Interviewer: What surface does the binder cover?

Designer: A largely hydrophobic helical face and a neighbouring strand and loop on a DUF3291 domain-containing protein from Bacteroidota. The binder is a nanobody, numbered sequentially along its chain. All structures and outcomes here are computed predictions, untested by experiment.

Interviewer: The target reads: MIISTTELRVKDLLQLPLFFRLSKASVEQARRAPGNLQVSVRGTLLSGMTLTAWKDEASMMAYRNSGAHAEAMRNLKKVTRRYRTIWYEADGIPNWKEARQKLLQKPFREF

The starting nanobody, our first parent, reads: QVQLQESGGGLVQAGGSLRLSCATSTHLSGSYILAWFRQAPGKEREFVAVLLWRDDRTDYANSVKNRFTISRDNAKNTVYLQMNSLKPEDTAVYYCAAFNINGGWVSFDEFFNWGQGTQVTVSS

Predicted structure:
């Protein structure tokens, strides 16, 4: 299976309404997407992490490149101060500690 | 638990203007974020504008930027949306929304207390 994990920081309280709307739409799309095995989110007021699990890379990329998630990516610079993401092949779904350890291999992109 | 009541919707010709009002049930503290959303038939609710109660900072969706203005009257416990240069694609139910950053979170997708909405219809 493919695990995709993202960590991000929202720019400011001003971006929270747009961020929450985009995030809700992206999560709903992922839960209904062909090949999705799991969607998990966690966060504080301005910081968040997502974990999605997929049958294969093609299923994950089809989700990422369409619909509400594609709209979220077009708004990334507007709502996000920094983010990092990783995807990798795994035999099972990691816990949040394991998922964060994988993310430490990637630098943040700053805006 | 703040309650919100929108008003000022109606039918208007393209190019026209409307001002929406959102009355709040209580005086708002500086920890509140106020926003307008809209929902056209068969579409998801979309962000329109936001105002931070503490310092009046604002932002807008690109589709309404330079045409719509969010503002407030603290003494009247009211938030406004001035809509100018209206287009048929602005036709929607408009919702006022409030979020208190010091309040408890309900869930990821239920951060806002919502009003009942007011219909705006823009004819060509």
């Amino acid at each position: 299976m493919i695990i995709s994990t993202t960590e991000l920081r929202v720019k400011d309280l001003l971006q929270l309404p747009l961020f929450f709307r985009l995030s809700k739409a992206s999560v709903e799309q992922a839960r209904r997407a062909p090949g999705n095995l799991q969607v998990s989110v966690r966060g504080t007021l301005l910081s968040g992490m997502t974990l999605t699990a997929w049958k294969d890379e093609a299923s994950m990329m089809a989700y990422r490149n369409s619909g509400a998630h594609a709209e979220a990516m077009r708004n990334l610079k507007k709502v996000t101060r920094r983010y990092r993401t990783i995807w990798y092949e795994a035999d099972g779904i990691p816990n949040w500690k394991e998922a964060r350890q994988k993310l430490l291999q990637k630098p943040f992109r700053e805006f | 638990q703040v309650q919100l009541q929108e008003s000022g919707g109606g039918l208007v010709q393209a190019g026209g203007s409307l001002r929406l009002s959102c009355a709040t049930s209580t005086h708002l503290s500086g920890s509140y974020i106020l926003a307008w959303f809209r929902q056209a038939p068969g579409k998801e609710r979309e962000f329109v504008a936001v105002l931070l109660w503490r310092d009046d900072r604002t932002d807008y969706a690109n589709s309404v930027k330079n045409r719509f203005t969010i503002s407030r009257d603290n003494a009247k416990n009211t938030v406004y949306l001035q809509m100018n240069s209206l287009k048929p694609e602005d036709t929607a139910v408009y919702y006022c929304a409030a979020f208190n950053i010091n309040g408890g979170w309900v869930s990821f997708d239920e951060f806002f207390n919502w009003g009942q909405g007011t219909q705006v219809t823009v004819s060509s």

In the binder's CDR3, Phe108 rests against target Ser23. Will F108N let the binder engage more strongly?

Designer: No, less strongly, by prediction. The mutant has no reliable placement on the target. A small polar amide probably cannot replace the ring's broad contact.

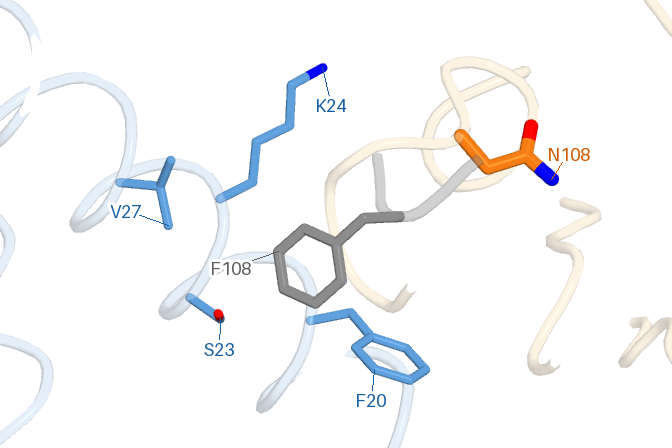
F108N near target Phe20, Ser23, Lys24 and Val27, with the old side chain gray, the new orange and the target blue. Each close-up shows one of several predicted models, with close polar atoms joined by dashes; only those that persist from model to model count as bonds in the text.

Interviewer: Also in CDR3, Trp105 touches target Phe20 and Thr44, and Phe112 touches target Pro17. What affinity change is expected for W105I/F112P?

Designer: A large predicted decrease, with no dependable pose. Two aromatic contacts go at once, so their shares are unclear.

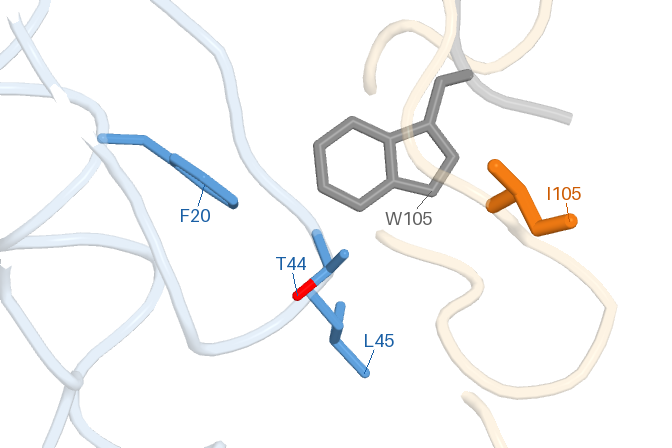
W105I overlaid on the parent's pose, near target Phe20, Thr44 and Leu45.

Interviewer: How does F99W/F112P compare with the parent? It again replaces the ring on target Pro17, while CDR3's Phe99 has no stable contact.

Designer: It probably underperforms, and its position is uncertain. A larger ring at 99 does not appear to compensate for the proline.

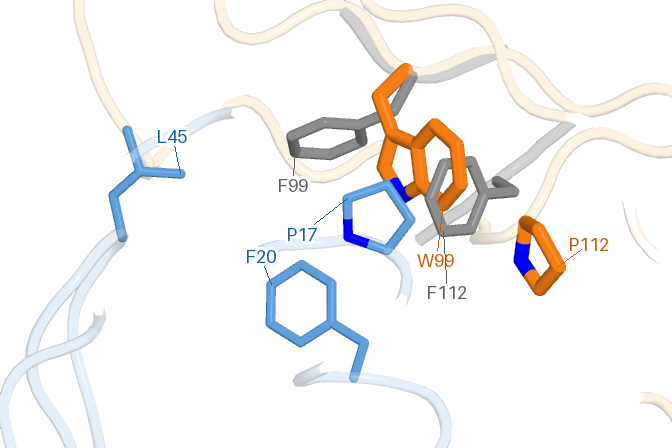
F99W/F112P overlaid on the parent's pose, near target Pro17, Phe20 and Leu45.

Interviewer: T58A/F99L shrinks that same Phe99 and CDR2's Thr58, which grazes target Leu14. The binding consequence?

Designer: Decline, as modelled. No clear pose emerges, and the sparse original contacts don't explain why.

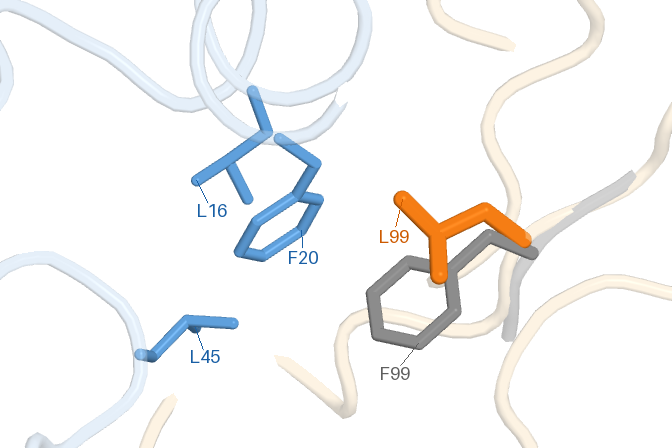
F99L overlaid on the parent's pose, near target Leu16, Phe20 and Leu45.

Interviewer: CDR2's Leu52 lies against target Leu13 and Leu14. What is the net effect of L52F?

Designer: A predicted net loss in binding, without a settled pose. Phenylalanine is hydrophobic too, but its rigid ring may fit these leucines poorly.

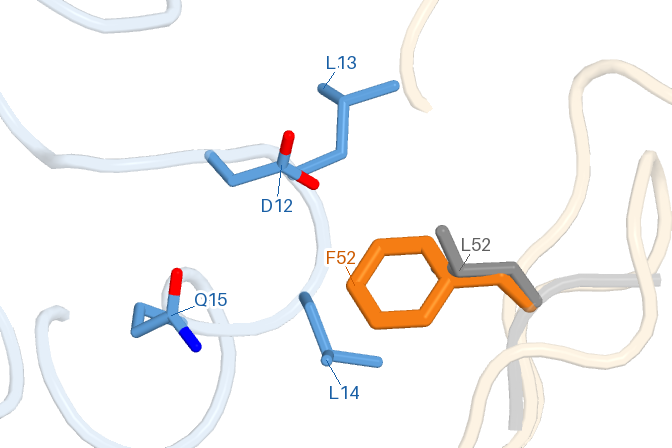
L52F overlaid on the parent's pose, near target Asp12, Leu13, Leu14 and Gln15.

Interviewer: CDR2's Asp59 touches target Leu14, and Phe108 still meets target Ser23. Would D59A/F108S tighten or loosen the grip?

Designer: Loosen it, the prediction says, leaving the placement unresolved. A small polar residue at 108 echoes F108N, though the alanine may contribute.

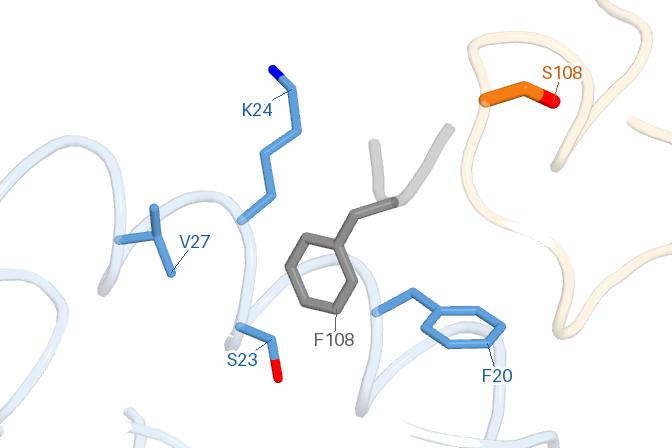
F108S overlaid on the parent's pose, near target Phe20, Ser23, Lys24 and Val27.

Interviewer: L52F/F112V alters the contacts with target Leu13, Leu14 and Pro17 together. Will it engage more strongly?

Designer: No, far less strongly in the model, with no trustworthy pose. L52F alone costs less, suggesting that valine at 112 adds to the damage.

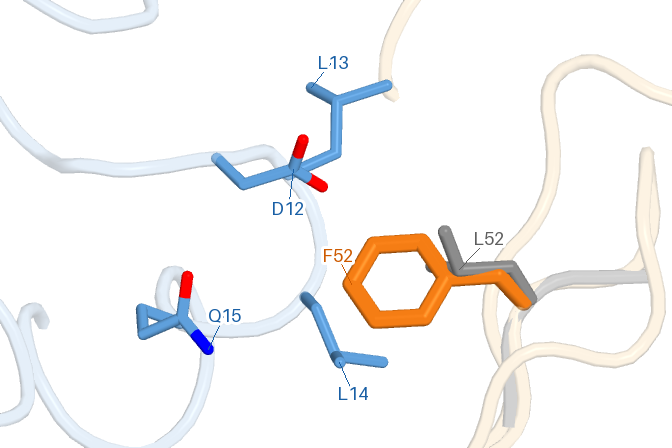
L52F overlaid on the parent's pose, near target Asp12, Leu13, Leu14 and Gln15.

Interviewer: What affinity change is expected from F112P alone, replacing the ring on target Pro17?

Designer: A predicted decrease, again with uncertain placement. Aromatic rings stack well on proline, and the edit probably sacrifices that while constraining the binder's backbone. The steeper fall with W105I/F112P suggests Trp105 matters too.

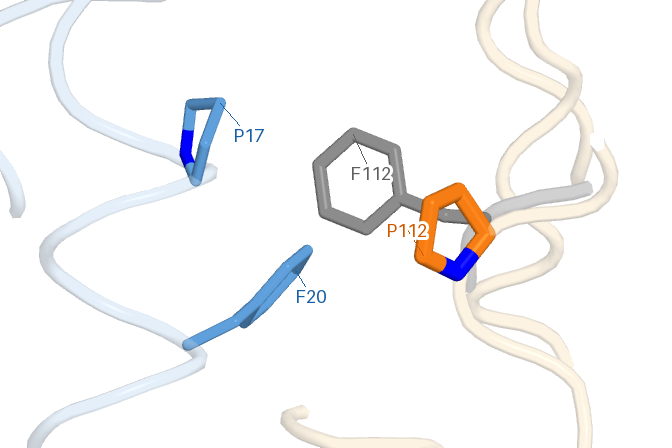
F112P near target Pro17 and Phe20.

Interviewer: How does T58W/F112Y compare, enlarging the residues beside target Leu14 and Pro17?

Designer: It probably underperforms the parent, and no firm pose appears. Tyrosine keeps the ring, but its hydroxyl or the tryptophan's bulk could be unwelcome.

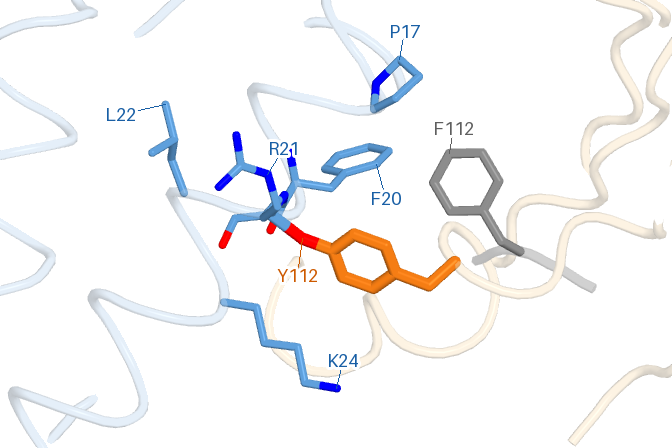
F112Y near target Pro17, Phe20, Arg21, Leu22 and Lys24.

Interviewer: Neither Asp56 in CDR2 nor Asn102 in CDR3 holds a lasting contact. A verdict on D56G/N102R?

Designer: Improvement, as predicted, so this becomes the parent. Neither new residue engages the target, but binder Phe108 gains target Phe20. The benefit may be indirect, through loop shape or charge.

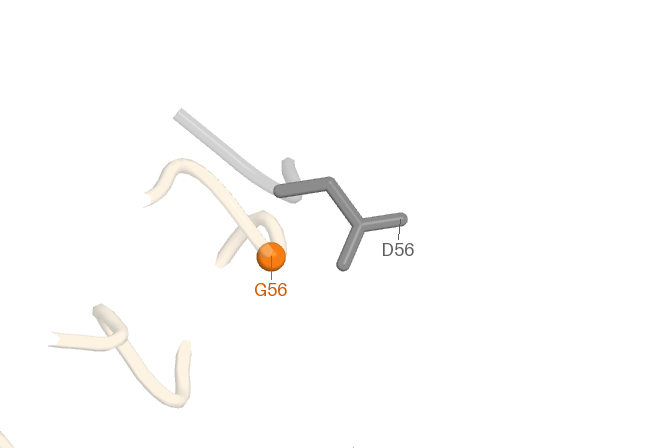
D56G, with no target residue close enough to draw.

Interviewer: In this parent, CDR3's Ile101 touches target Leu13 and Leu45. What is the net effect of I101F?

Designer: A large computed loss in binding, with no reliable pose. The space between those leucines may be too tight for a ring.

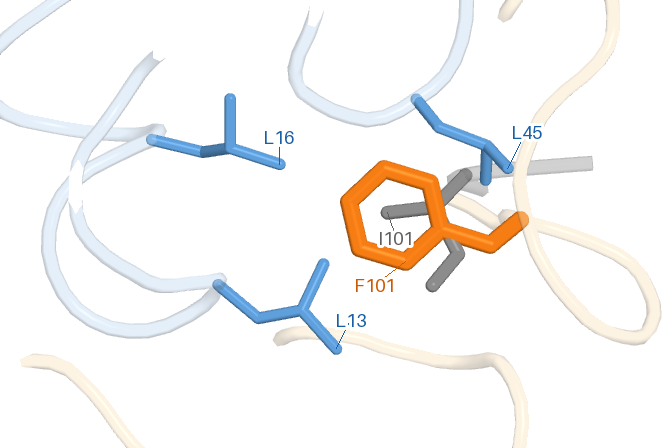
I101F overlaid on the parent's pose, near target Leu13, Leu16 and Leu45.

Interviewer: CDR3's Gly104 brushes target Gly43 and Thr44. Would G104R tighten or loosen the grip?

Designer: Tighten it, by prediction, and the edit is kept. The arginine finds no steady partner, so it probably acts by shifting the pose. Binder Phe47 gains target Leu18, Phe99 gains Leu45, and Asp59 forms a salt bridge with Lys78. Meanwhile, binder Arg57 loses its bridge to Asp12, and Trp105 loses Gly48 and a backbone hydrogen bond to Gly43.

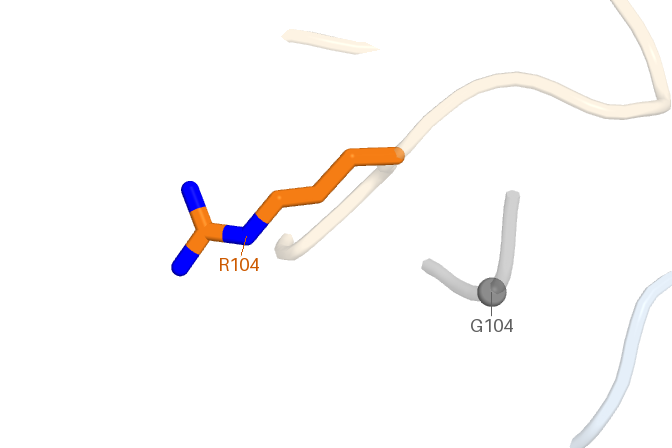
G104R with the old binder overlaid on the new pose and no target residue close enough to draw.

Interviewer: CDR1's Ile33 now touches target Leu16 and Pro17, while CDR3's Val106 has no regular contact. Will I33L/V106D engage more strongly?

Designer: Yes, more strongly in the model, and both edits carry forward. Leu33 meets target Leu13, Leu14 and Pro17, while Asp106 stays free. Binder Phe99 gains Leu16 and Pro17, and Trp105 gains Phe20, though Phe47 leaves Pro17 and Leu52 leaves both its leucines. Leucine's different branching may help repack this patch, but neither edit is tested alone.

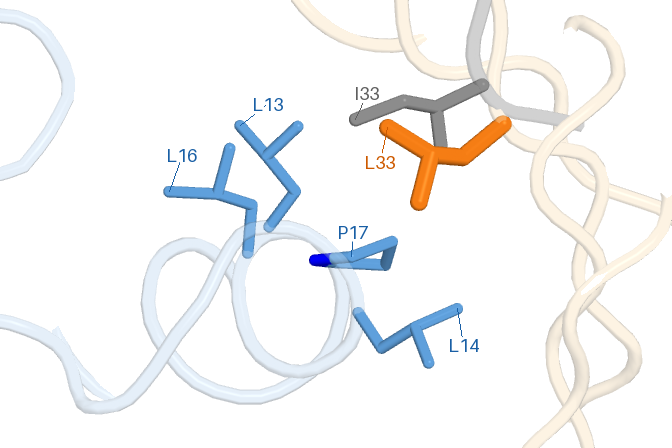
I33L near target Leu13, Leu14, Leu16 and Pro17.

Interviewer: In CDR3, Asn100 has no stable partner and Ile101 touches target Leu45. What affinity change is expected for N100R/I101L?

Designer: A predicted increase, giving a new parent. Arg100 makes no steady contact, and Leu101 only skims target Leu13 and Leu16. Binder Phe37 and Val50 lose Pro17, and Glu44 loses its salt bridge to Arg21. The contacts don't explain this gain.

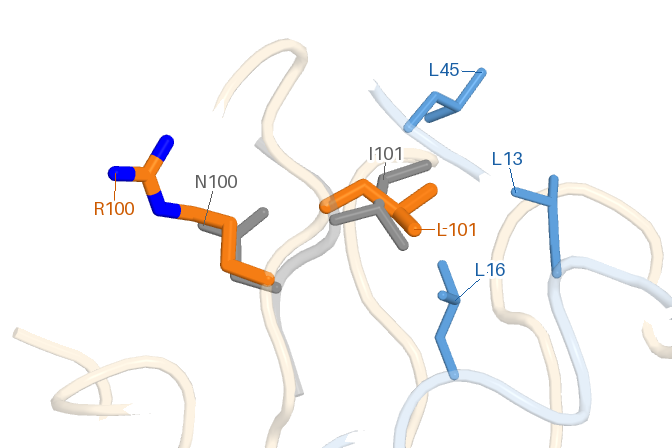
N100R/I101L near target Leu13, Leu16 and Leu45.

Interviewer: CDR1's Gly30 has no consistent contact, and CDR3's Phe111 sits against target Phe20. How does G30S/F111A compare?

Designer: It probably underperforms by a wide margin, and its pose is unresolved. Losing the contact between two rings is a plausible cause, though the serine could also disturb CDR1.

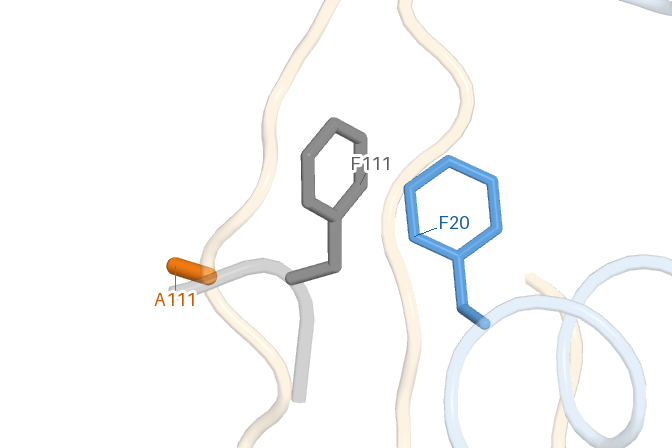
F111A overlaid on the parent's pose, near target Phe20.

Interviewer: Trp105 now contacts target Phe19, Phe20, Arg42, Gly43 and Gly48, and hydrogen-bonds to the backbone at Gly43 and Leu45. Asp106 grazes target Val41 and Arg42. A verdict on W105M/D106W?

Designer: Decline, and a steep one by prediction. Met105 holds no contact. Trp106 takes over much of the site, touching target Leu8, Phe19, Phe20, Gly43, Thr44, Ser47 and Gly48 and hydrogen-bonding to Thr44's backbone. Binder Phe108 loses Phe19, amid other shifts. Moving the ring along may strain the loop despite the plentiful contacts.

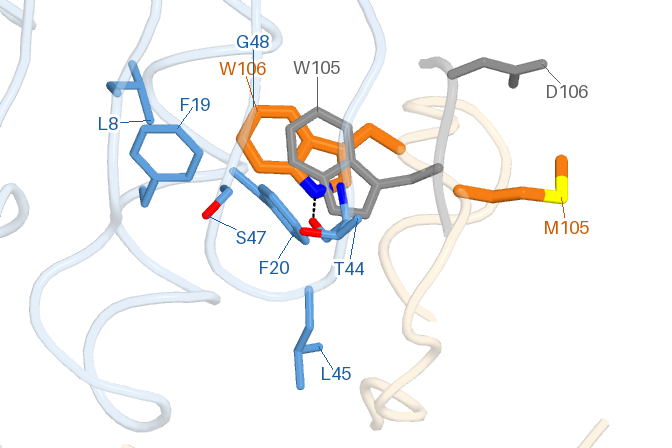
W105M/D106W near target Leu8, Phe19, Phe20, Thr44, Leu45, Ser47 and Gly48.

Interviewer: Which design comes out best overall?

Designer: The one carrying I33L/D56G/N100R/I101L/N102R/G104R/V106D, predicted to bind far better than the start, with a confidently modelled interface.

It reads: QVQLQESGGGLVQAGGSLRLSCATSTHLSGSYLLAWFRQAPGKEREFVAVLLWRDGRTDYANSVKNRFTISRDNAKNTVYLQMNSLKPEDTAVYYCAAFRLRGRWDSFDEFFNWGQGTQVTVSS

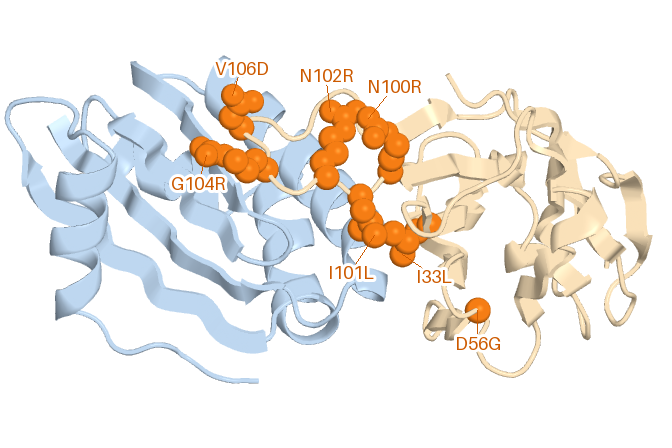
The final complex, with the target pale blue, the binder pale orange and changed side chains as orange spheres.

Interviewer: So what does this target want from a binder?

Designer: The predictions favor aromatic CDR3 side chains around target Pro17, Phe19 and Phe20. Binder Trp105 spans helix and strand, Phe108 reaches from Phe19 to Val27, and Phe99, Phe111 and Phe112 complete the cover. Single edits support the rings at 108 and 112, while the evidence for the others comes from paired edits.

Near target Leu13 and Leu14, they favor aliphatic residues at binder positions 33, 52 and 101. At the rim, the final model pairs binder Arg57 with target Asp12, Asp59 with Lys78, and Asp109 with Lys24. CDR3 accepts arginine at 100, 102 and 104, without steady target contact.

They disfavor phenylalanine at 52 or 101, shrinking the CDR3 rings, and moving the tryptophan off position 105.